Client: The site is largely a helical face of oily and small polar side chains, bordered by a loop and a few charges. How does a binder cover the greasy parts while satisfying the polar ones? My target is the SIS domain of glutamine--fructose-6-phosphate aminotransferase from Listeria innocua serovar 6a.

Target sequence: ILDEILSSDRIHIVACGTSYHAGLVGKNLIEKMAKIPVEVHVSSEFGYNLPLMSKKPLFIFITQSGETADSRQCLVKVKELGYRTLTLTNVPGSTLDREADHSMYLYAGPEIAVASTKAYTAQISVLAVLAVSLGREIGD

Starting design, a 63-residue minibinder: HLSPEDQEELRDLERELEDLQDRQEVLAEKVVKSPDEEVLEEIMEVRRQIKSATHRIEEVRAQ

A model of the two together, with the target as the first chain:
Amino acid sequence: ILDEILSSDRIHIVACGTSYHAGLVGKNLIEKMAKIPVEVHVSSEFGYNLPLMSKKPLFIFITQSGETADSRQCLVKVKELGYRTLTLTNVPGSTLDREADHSMYLYAGPEIAVASTKAYTAQISVLAVLAVSLGREIGD
Amino acid sequence: HLSPEDQEELRDLERELEDLQDRQEVLAEKVVKSPDEEVLEEIMEVRRQIKSATHRIEEVRAQ
Repeated sequence: ILDEILSSDRIHIVACGTSYHAGLVGKNLIEKMAKIPVEVHVSSEFGYNLPLMSKKPLFIFITQSGETADSRQCLVKVKELGYRTLTLTNVPGSTLDREADHSMYLYAGPEIAVASTKAYTAQISVLAVLAVSLGREIGD
Repeated sequence: HLSPEDQEELRDLERELEDLQDRQEVLAEKVVKSPDEEVLEEIMEVRRQIKSATHRIEEVRAQ
């Protein structure tokens, strides 16, 4: 997974609600540590206002449930265009987990019904680990 | 269908997971303000422990 992300020239984070705010934090961390440009999009707006596509973009979908309808529509679109997708979710086997090329998991709790604040904290933490891991591979 | 021993282990694991998640929250707040190498290292270790505890809880519940 890290090799796939490192080969990307741009990252697009697509999310709703508190996951969008976690994406904003992730943008700051990734750009600082890995020097990869990141754009953060609201799922409900992304589908009809697609960004200008770079040569090898990566699309990251942040979704606690893995069932966010607007995000799924966006994922289908970018996959149809031939781009790579990564889902960050708490629910293995969910729609966005199964349909993305890759997934990372929050481990935000043993139960499906997880408080949004714990999911948000886990989302930030996974994005921080990702940013550190990418930054270290670049220096390697 | 869990034994009393399994129920006790599950309670212990759930306490550990909650403590780890509380620590993760503190670290996440710190990294938002100022990403620091030591904070980032601790987040990585806490994430490892959270993953391990989560998988162990799932194993106990699946018995």

Consultant: The binder lays two helices and their connecting loop against that face. Every structure and every verdict on binding here comes from computation, with nothing measured.

Client: Trial 1 changes the binder's Q to N at position 21 and K to Y at position 51. What happens?

Consultant: Predicted affinity is lower. In the first helix, Q21 hydrogen-bonds to the backbone of target A108, and the shorter N loses that bond. In the second, Y51 rests on target Y107 as K did. Lost reach at 21 is the likelier cause.

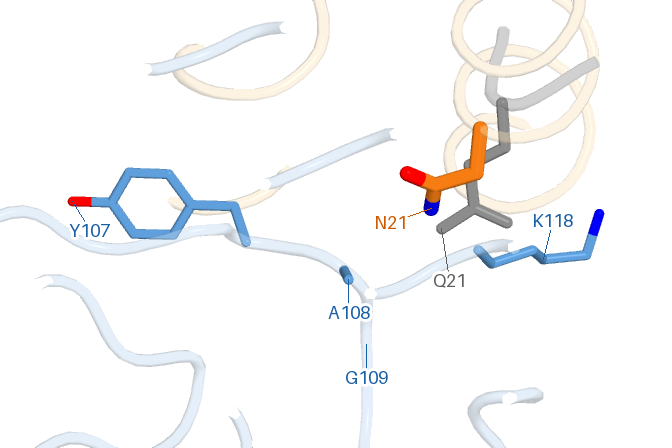
Q to N at binder position 21 near target Y107, A108 and K118, with the old side chain gray, the new one orange and target residues blue. These views use one predicted model apiece and draw its polar contacts as dashes; the discussion ignores those that don't recur across predictions.

Client: Trial 2 has L to F at position 17, A to V at position 28 and E to R at position 37.

Consultant: Together they are predicted to be beneficial, and become the running best. L17 only grazes the target's loop, whereas F17 lies against its A108 and G109. V28 keeps target T121 and I124 as partners, with more nonpolar surface. Position 37 loses a salt bridge to target R136. Better packing may outweigh that loss, but no mutation can be credited alone.

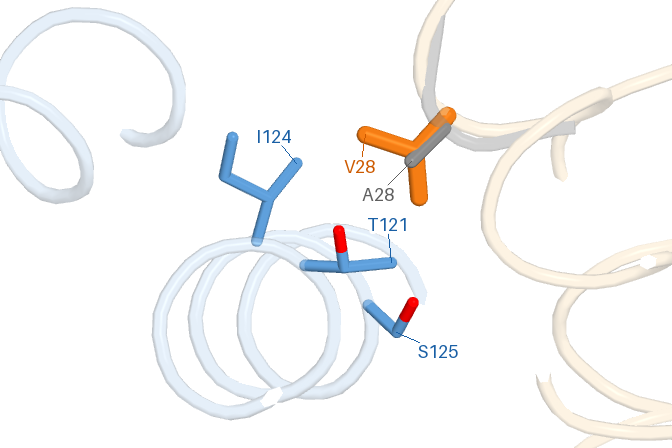
A to V at position 28, with target T121, I124 and S125.

Client: What about trial 3, with Q to N at position 24, L to G at position 40 and K to Q at position 51?

Consultant: These mutations are predicted to be harmful. Binder L40 covers a hydrophobic patch of target L29, M33, A128 and V132, which glycine leaves almost bare. N24 loses the hydrogen bond to target S125, while Q51 still meets target Y107.

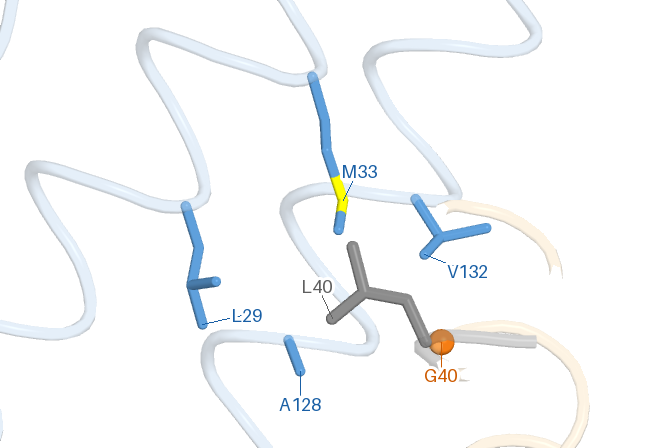
L to G at position 40, with target L29, M33, A128 and V132.

Client: Trial 4 combines F to L at position 17, Q to H at position 24 and R to F at position 47.

Consultant: Predicted affinity is far lower, and no reliable bound arrangement emerges, so the new contacts are unknown. In the running best, R47 hydrogen-bonds to the backbone of target Y105 and L106. A phenyl ring cannot do that, which may contribute.

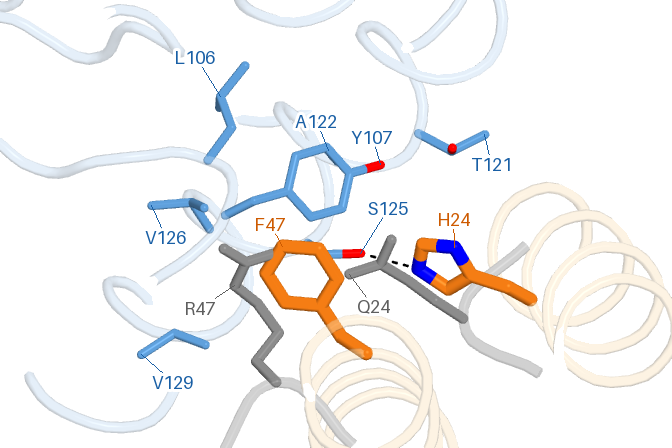
R to F at position 47 and Q to H at position 24, with target L106, Y107, T121, S125 and V129.

Client: And trial 5, E to P at position 25 with E to H at position 41?

Consultant: The pair is predicted to be strongly deleterious. H41 gives up the glutamate's salt bridge to target R136. Binder P25 gains packing against target T121, but proline lacks the backbone NH a helix needs and may distort the first one.

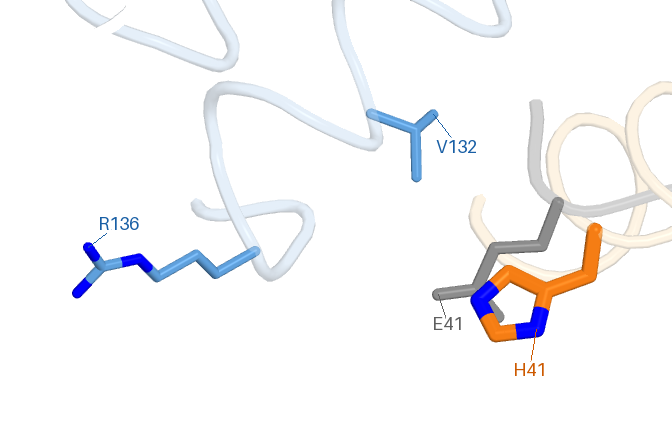
E to H at position 41, with target V132 and R136.

Client: Trial 6 puts in V to W at position 32 and T to W at position 54.

Consultant: Predicted affinity falls a long way. Binder W32 adds target Y120 and I124 to the valine's contact with target V25, and W54 extends from target Y107 to G109 and P110. These gains don't explain the result, though such large rings might disturb the overall fit.

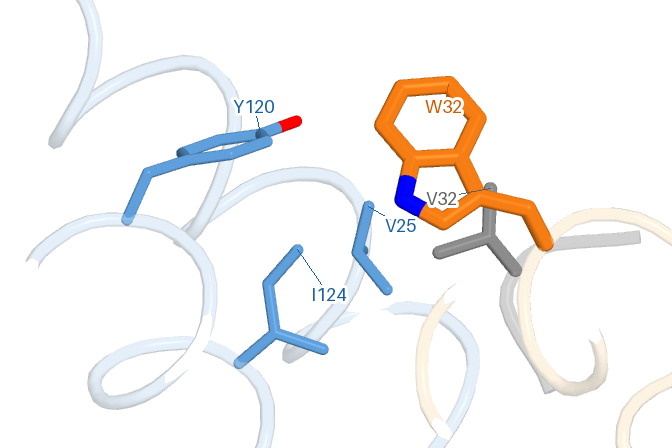
V to W at position 32, with target V25, Y120 and I124.

Client: Trial 7 brings E to F at position 25, P to E at position 35 and E to S at position 41.

Consultant: The set is predicted to be harmful. In the binder's loop, E35 forms a salt bridge with target K32 but loses the proline's packing on target L29. F25 reaches target T117, and S41 loses the bridge to target R136. The new contacts apparently fail to repay the losses.

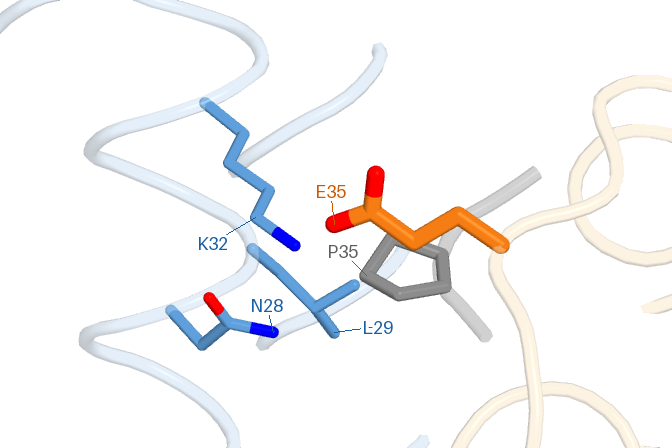
P to E at position 35, with target N28, L29 and K32.

Client: How does trial 8 fare, with M to V at position 44 and R to L at position 47?

Consultant: It has lower predicted affinity. V44 touches target V129 and V132 just as methionine does. L47 retains hydrophobic contact with target V126 and V129 but cannot bond to the target backbone, making it the stronger suspect.

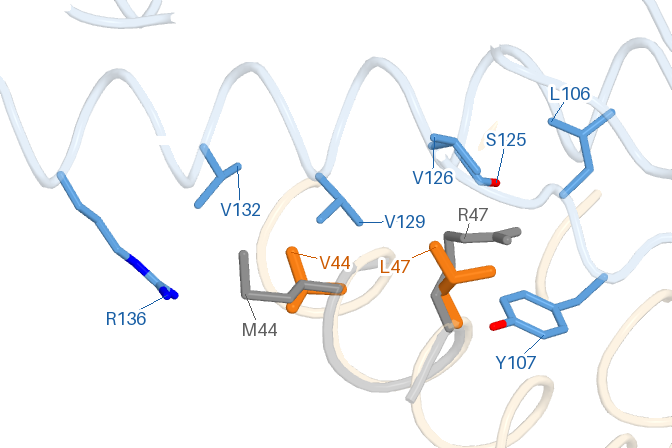
R to L at position 47 and M to V at position 44, with target L106, V126, V129 and V132.

Client: Trial 9 pairs Q to N at position 24 with R to V at position 37.

Consultant: This is predicted to be very harmful. N24 keeps the hydrogen bond to target S125 here, but loses the glutamine's packing against that residue and target T121. V37 gains contact with target M33. Such modest shifts don't readily account for so large a drop.

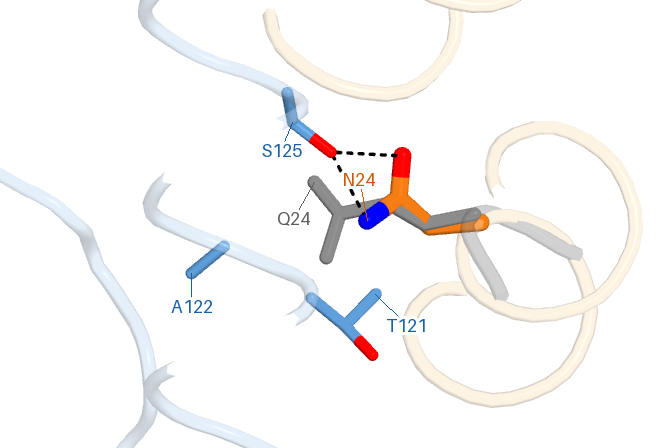
Q to N at position 24, with target T121, A122 and S125.

Client: In trial 10, it is V to I at position 32, R to M at position 47 and I to L at position 50.

Consultant: Predicted affinity goes down. Binder I32 still meets target V25, and position 50 only brushes target Y107 either way. M47 touches target S125 but makes neither backbone bond, suggesting that length alone cannot replace arginine's hydrogen-bond donors.

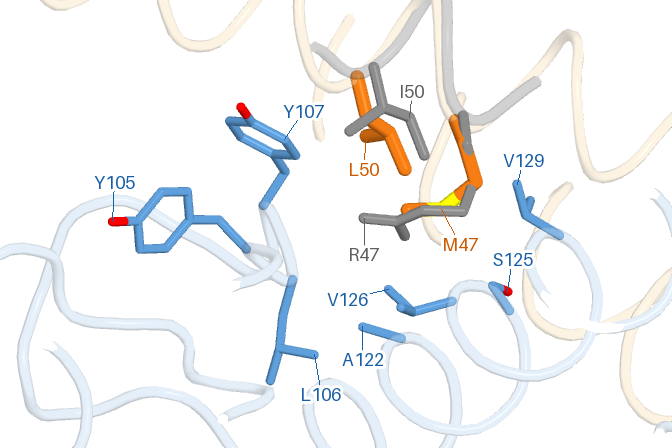
R to M at position 47 and I to L at position 50, with target Y105, L106, Y107 and S125.

Client: Trial 11 uses V to G at position 28, I to H at position 43 and K to I at position 51.

Consultant: The combination is predicted to be highly deleterious. G28 abandons target T121 and I124, and glycine tends to loosen helices. H43 gains a hydrogen bond to target S125 but leaves target A128, while I51 stays on target Y107. Binder P35 also loses its packing, hinting at wider disruption.

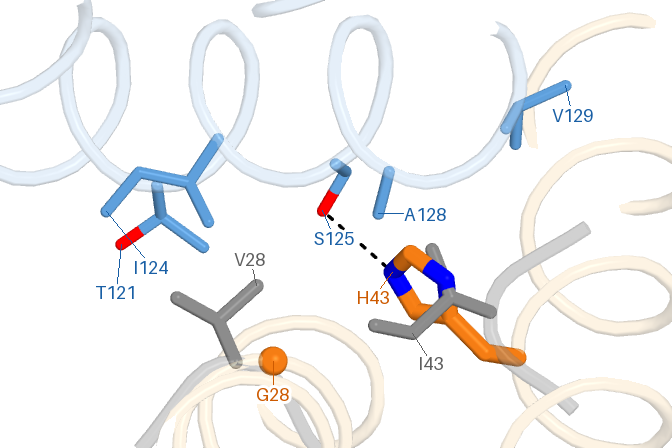
I to H at position 43 and V to G at position 28, with target T121, I124, S125 and A128.

Client: What comes of trial 12, Q to S at position 21 and R to V at position 47?

Consultant: Much lower predicted affinity. S21 loses hydrogen bonds to target A108 and K118. V47 touches target S125 and V129 but cannot bond to its Y105 and L106. Both helices thus lose a polar tie to the same target loop.

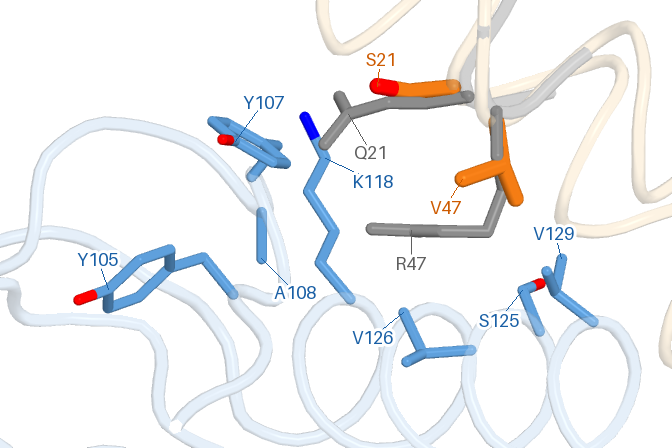
R to V at position 47 and Q to S at position 21, with target Y105, A108, K118 and S125.

Client: Trial 13 has F to H at position 17, R to I at position 47 and K to R at position 51.

Consultant: They are predicted to be severely harmful. H17 trades packing on target G109 for a bond to the target Y107 backbone, and R51 keeps lysine's contact with that tyrosine. I47 preserves all of arginine's packing partners without its hydrogen bonds, so packing alone seems insufficient there.

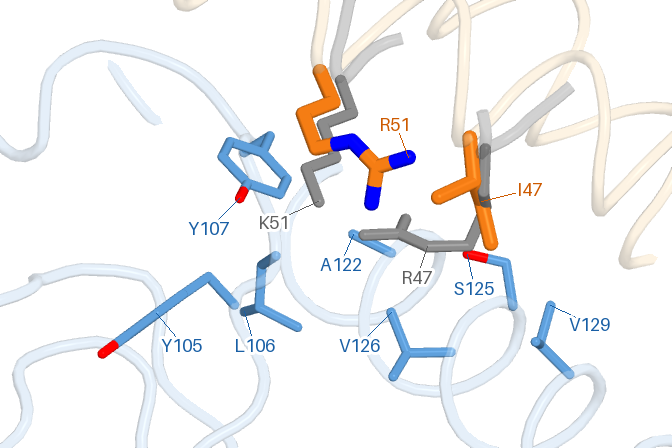
R to I at position 47 and K to R at position 51, with target Y105, L106, Y107 and V126.

Client: Trial 14 makes L to M at position 40 and M to A at position 44.

Consultant: Predicted affinity is higher, so both mutations join the running best. M40 covers the same hydrophobic patch as leucine. A44 keeps target V129 and releases target V132, which binder E41 now packs against. A flexible chain beside a smaller neighbor may let the helix settle better, though their effects are not separated.

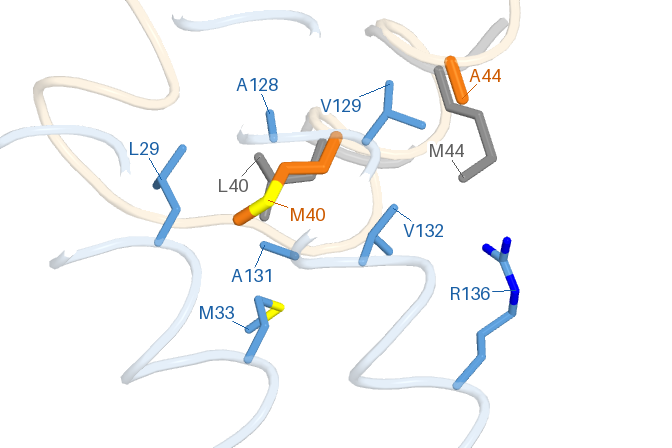
L to M at position 40 and M to A at position 44, with target L29, M33, A128, V129 and V132.

Client: Trial 15 takes V to I at position 31, P to D at position 35 and K to A at position 51.

Consultant: Predicted affinity drops sharply. Binder I31 shifts from target L29 to I124, and D35 also leaves L29 while forming a salt bridge with target K32. A51 still touches target Y107. Uncovering that leucine, or losing proline's rigidity, could be the cost.

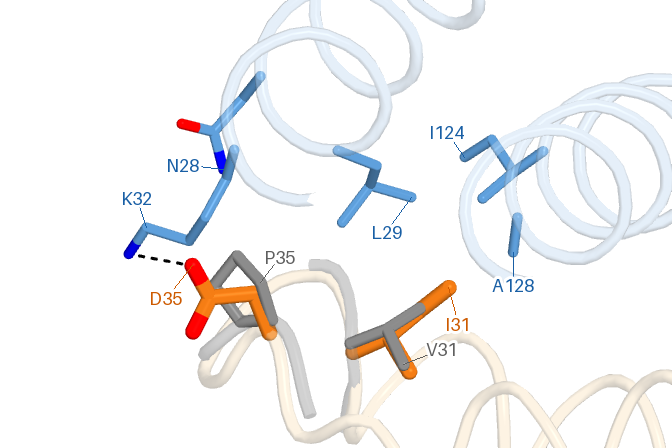
P to D at position 35 and V to I at position 31, with target L29, K32 and I124.

Client: And trial 16, F to L at position 17 with Q to N at position 24?

Consultant: These are predicted to be deleterious. L17 loses the ring's contact with target A108 and G109, and N24 hardly reaches target T121 and S125. Both positions appear to need the larger side chain's reach.

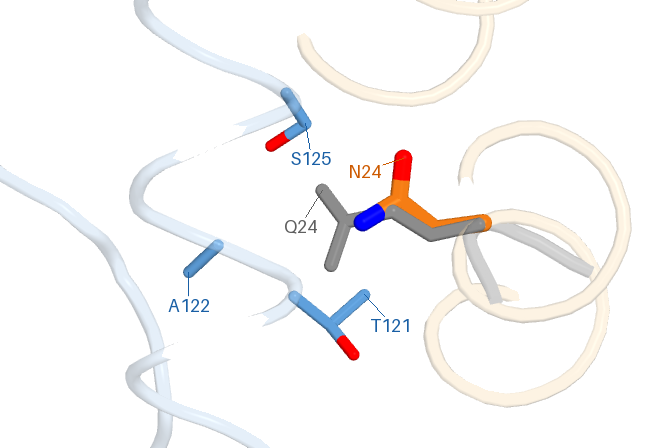
Q to N at position 24, with target T121, A122 and S125.

Client: Trial 17 is R to E at position 47 and R to E at position 61.

Consultant: Far lower affinity is predicted. E47 bonds to target S125, but a carboxylate cannot donate hydrogen bonds to backbone carbonyls, and the ties to target Y105 and L106 vanish. Binder R61 only skims target P110, so position 47 probably matters more.

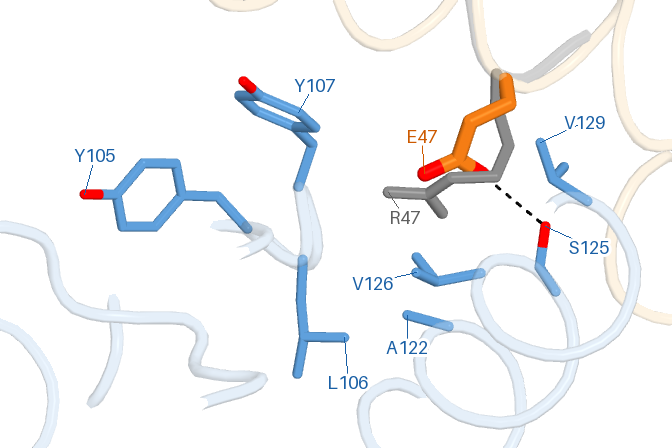
R to E at position 47, with target Y105, L106, S125 and V129.

Client: Which design comes out best overall?

Consultant: The one from trial 14, with far higher predicted affinity than the start. It carries F17, V28, R37, M40 and A44, and in this model its R37 forms a salt bridge with target D140.

Final design: HLSPEDQEELRDLEREFEDLQDRQEVLVEKVVKSPDREVMEEIAEVRRQIKSATHRIEEVRAQ

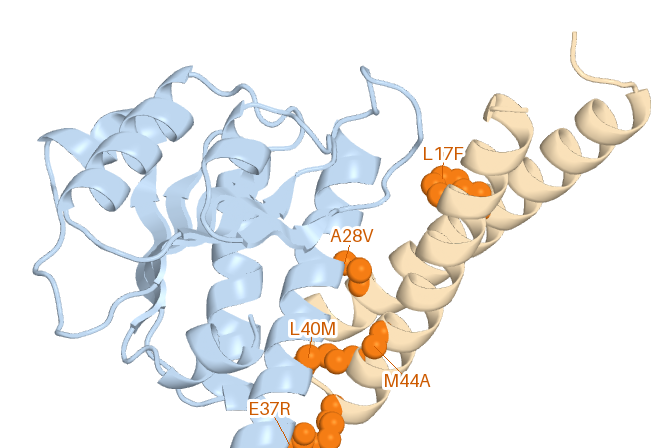
The final complex, with the target pale blue, the binder pale orange and side chains that differ from the start as orange spheres.

Client: So what does this target want from a binder?

Consultant: The predictions favor long polar side chains at three binder positions: R47 for the backbone of target Y105 and L106, Q21 for the backbone of target A108, and Q24 for target S125. Binder E41 complements target R136.

Around these, they favor nonpolar cover from the binder: F17 on the target's loop, V28 on target T121 and I124, V31 and P35 on target L29, and M40 on the hydrophobic patch, with a small A44 nearby. Position 51 touches target Y107 with every side chain tried, though no trial changing it has higher predicted affinity.

They disfavor replacing binder R47, shortening Q21 or Q24, putting glycine or proline in the helices, tryptophans at 32 and 54, and an acid in place of P35. Since every trial combines mutations, each single-position preference remains an inference.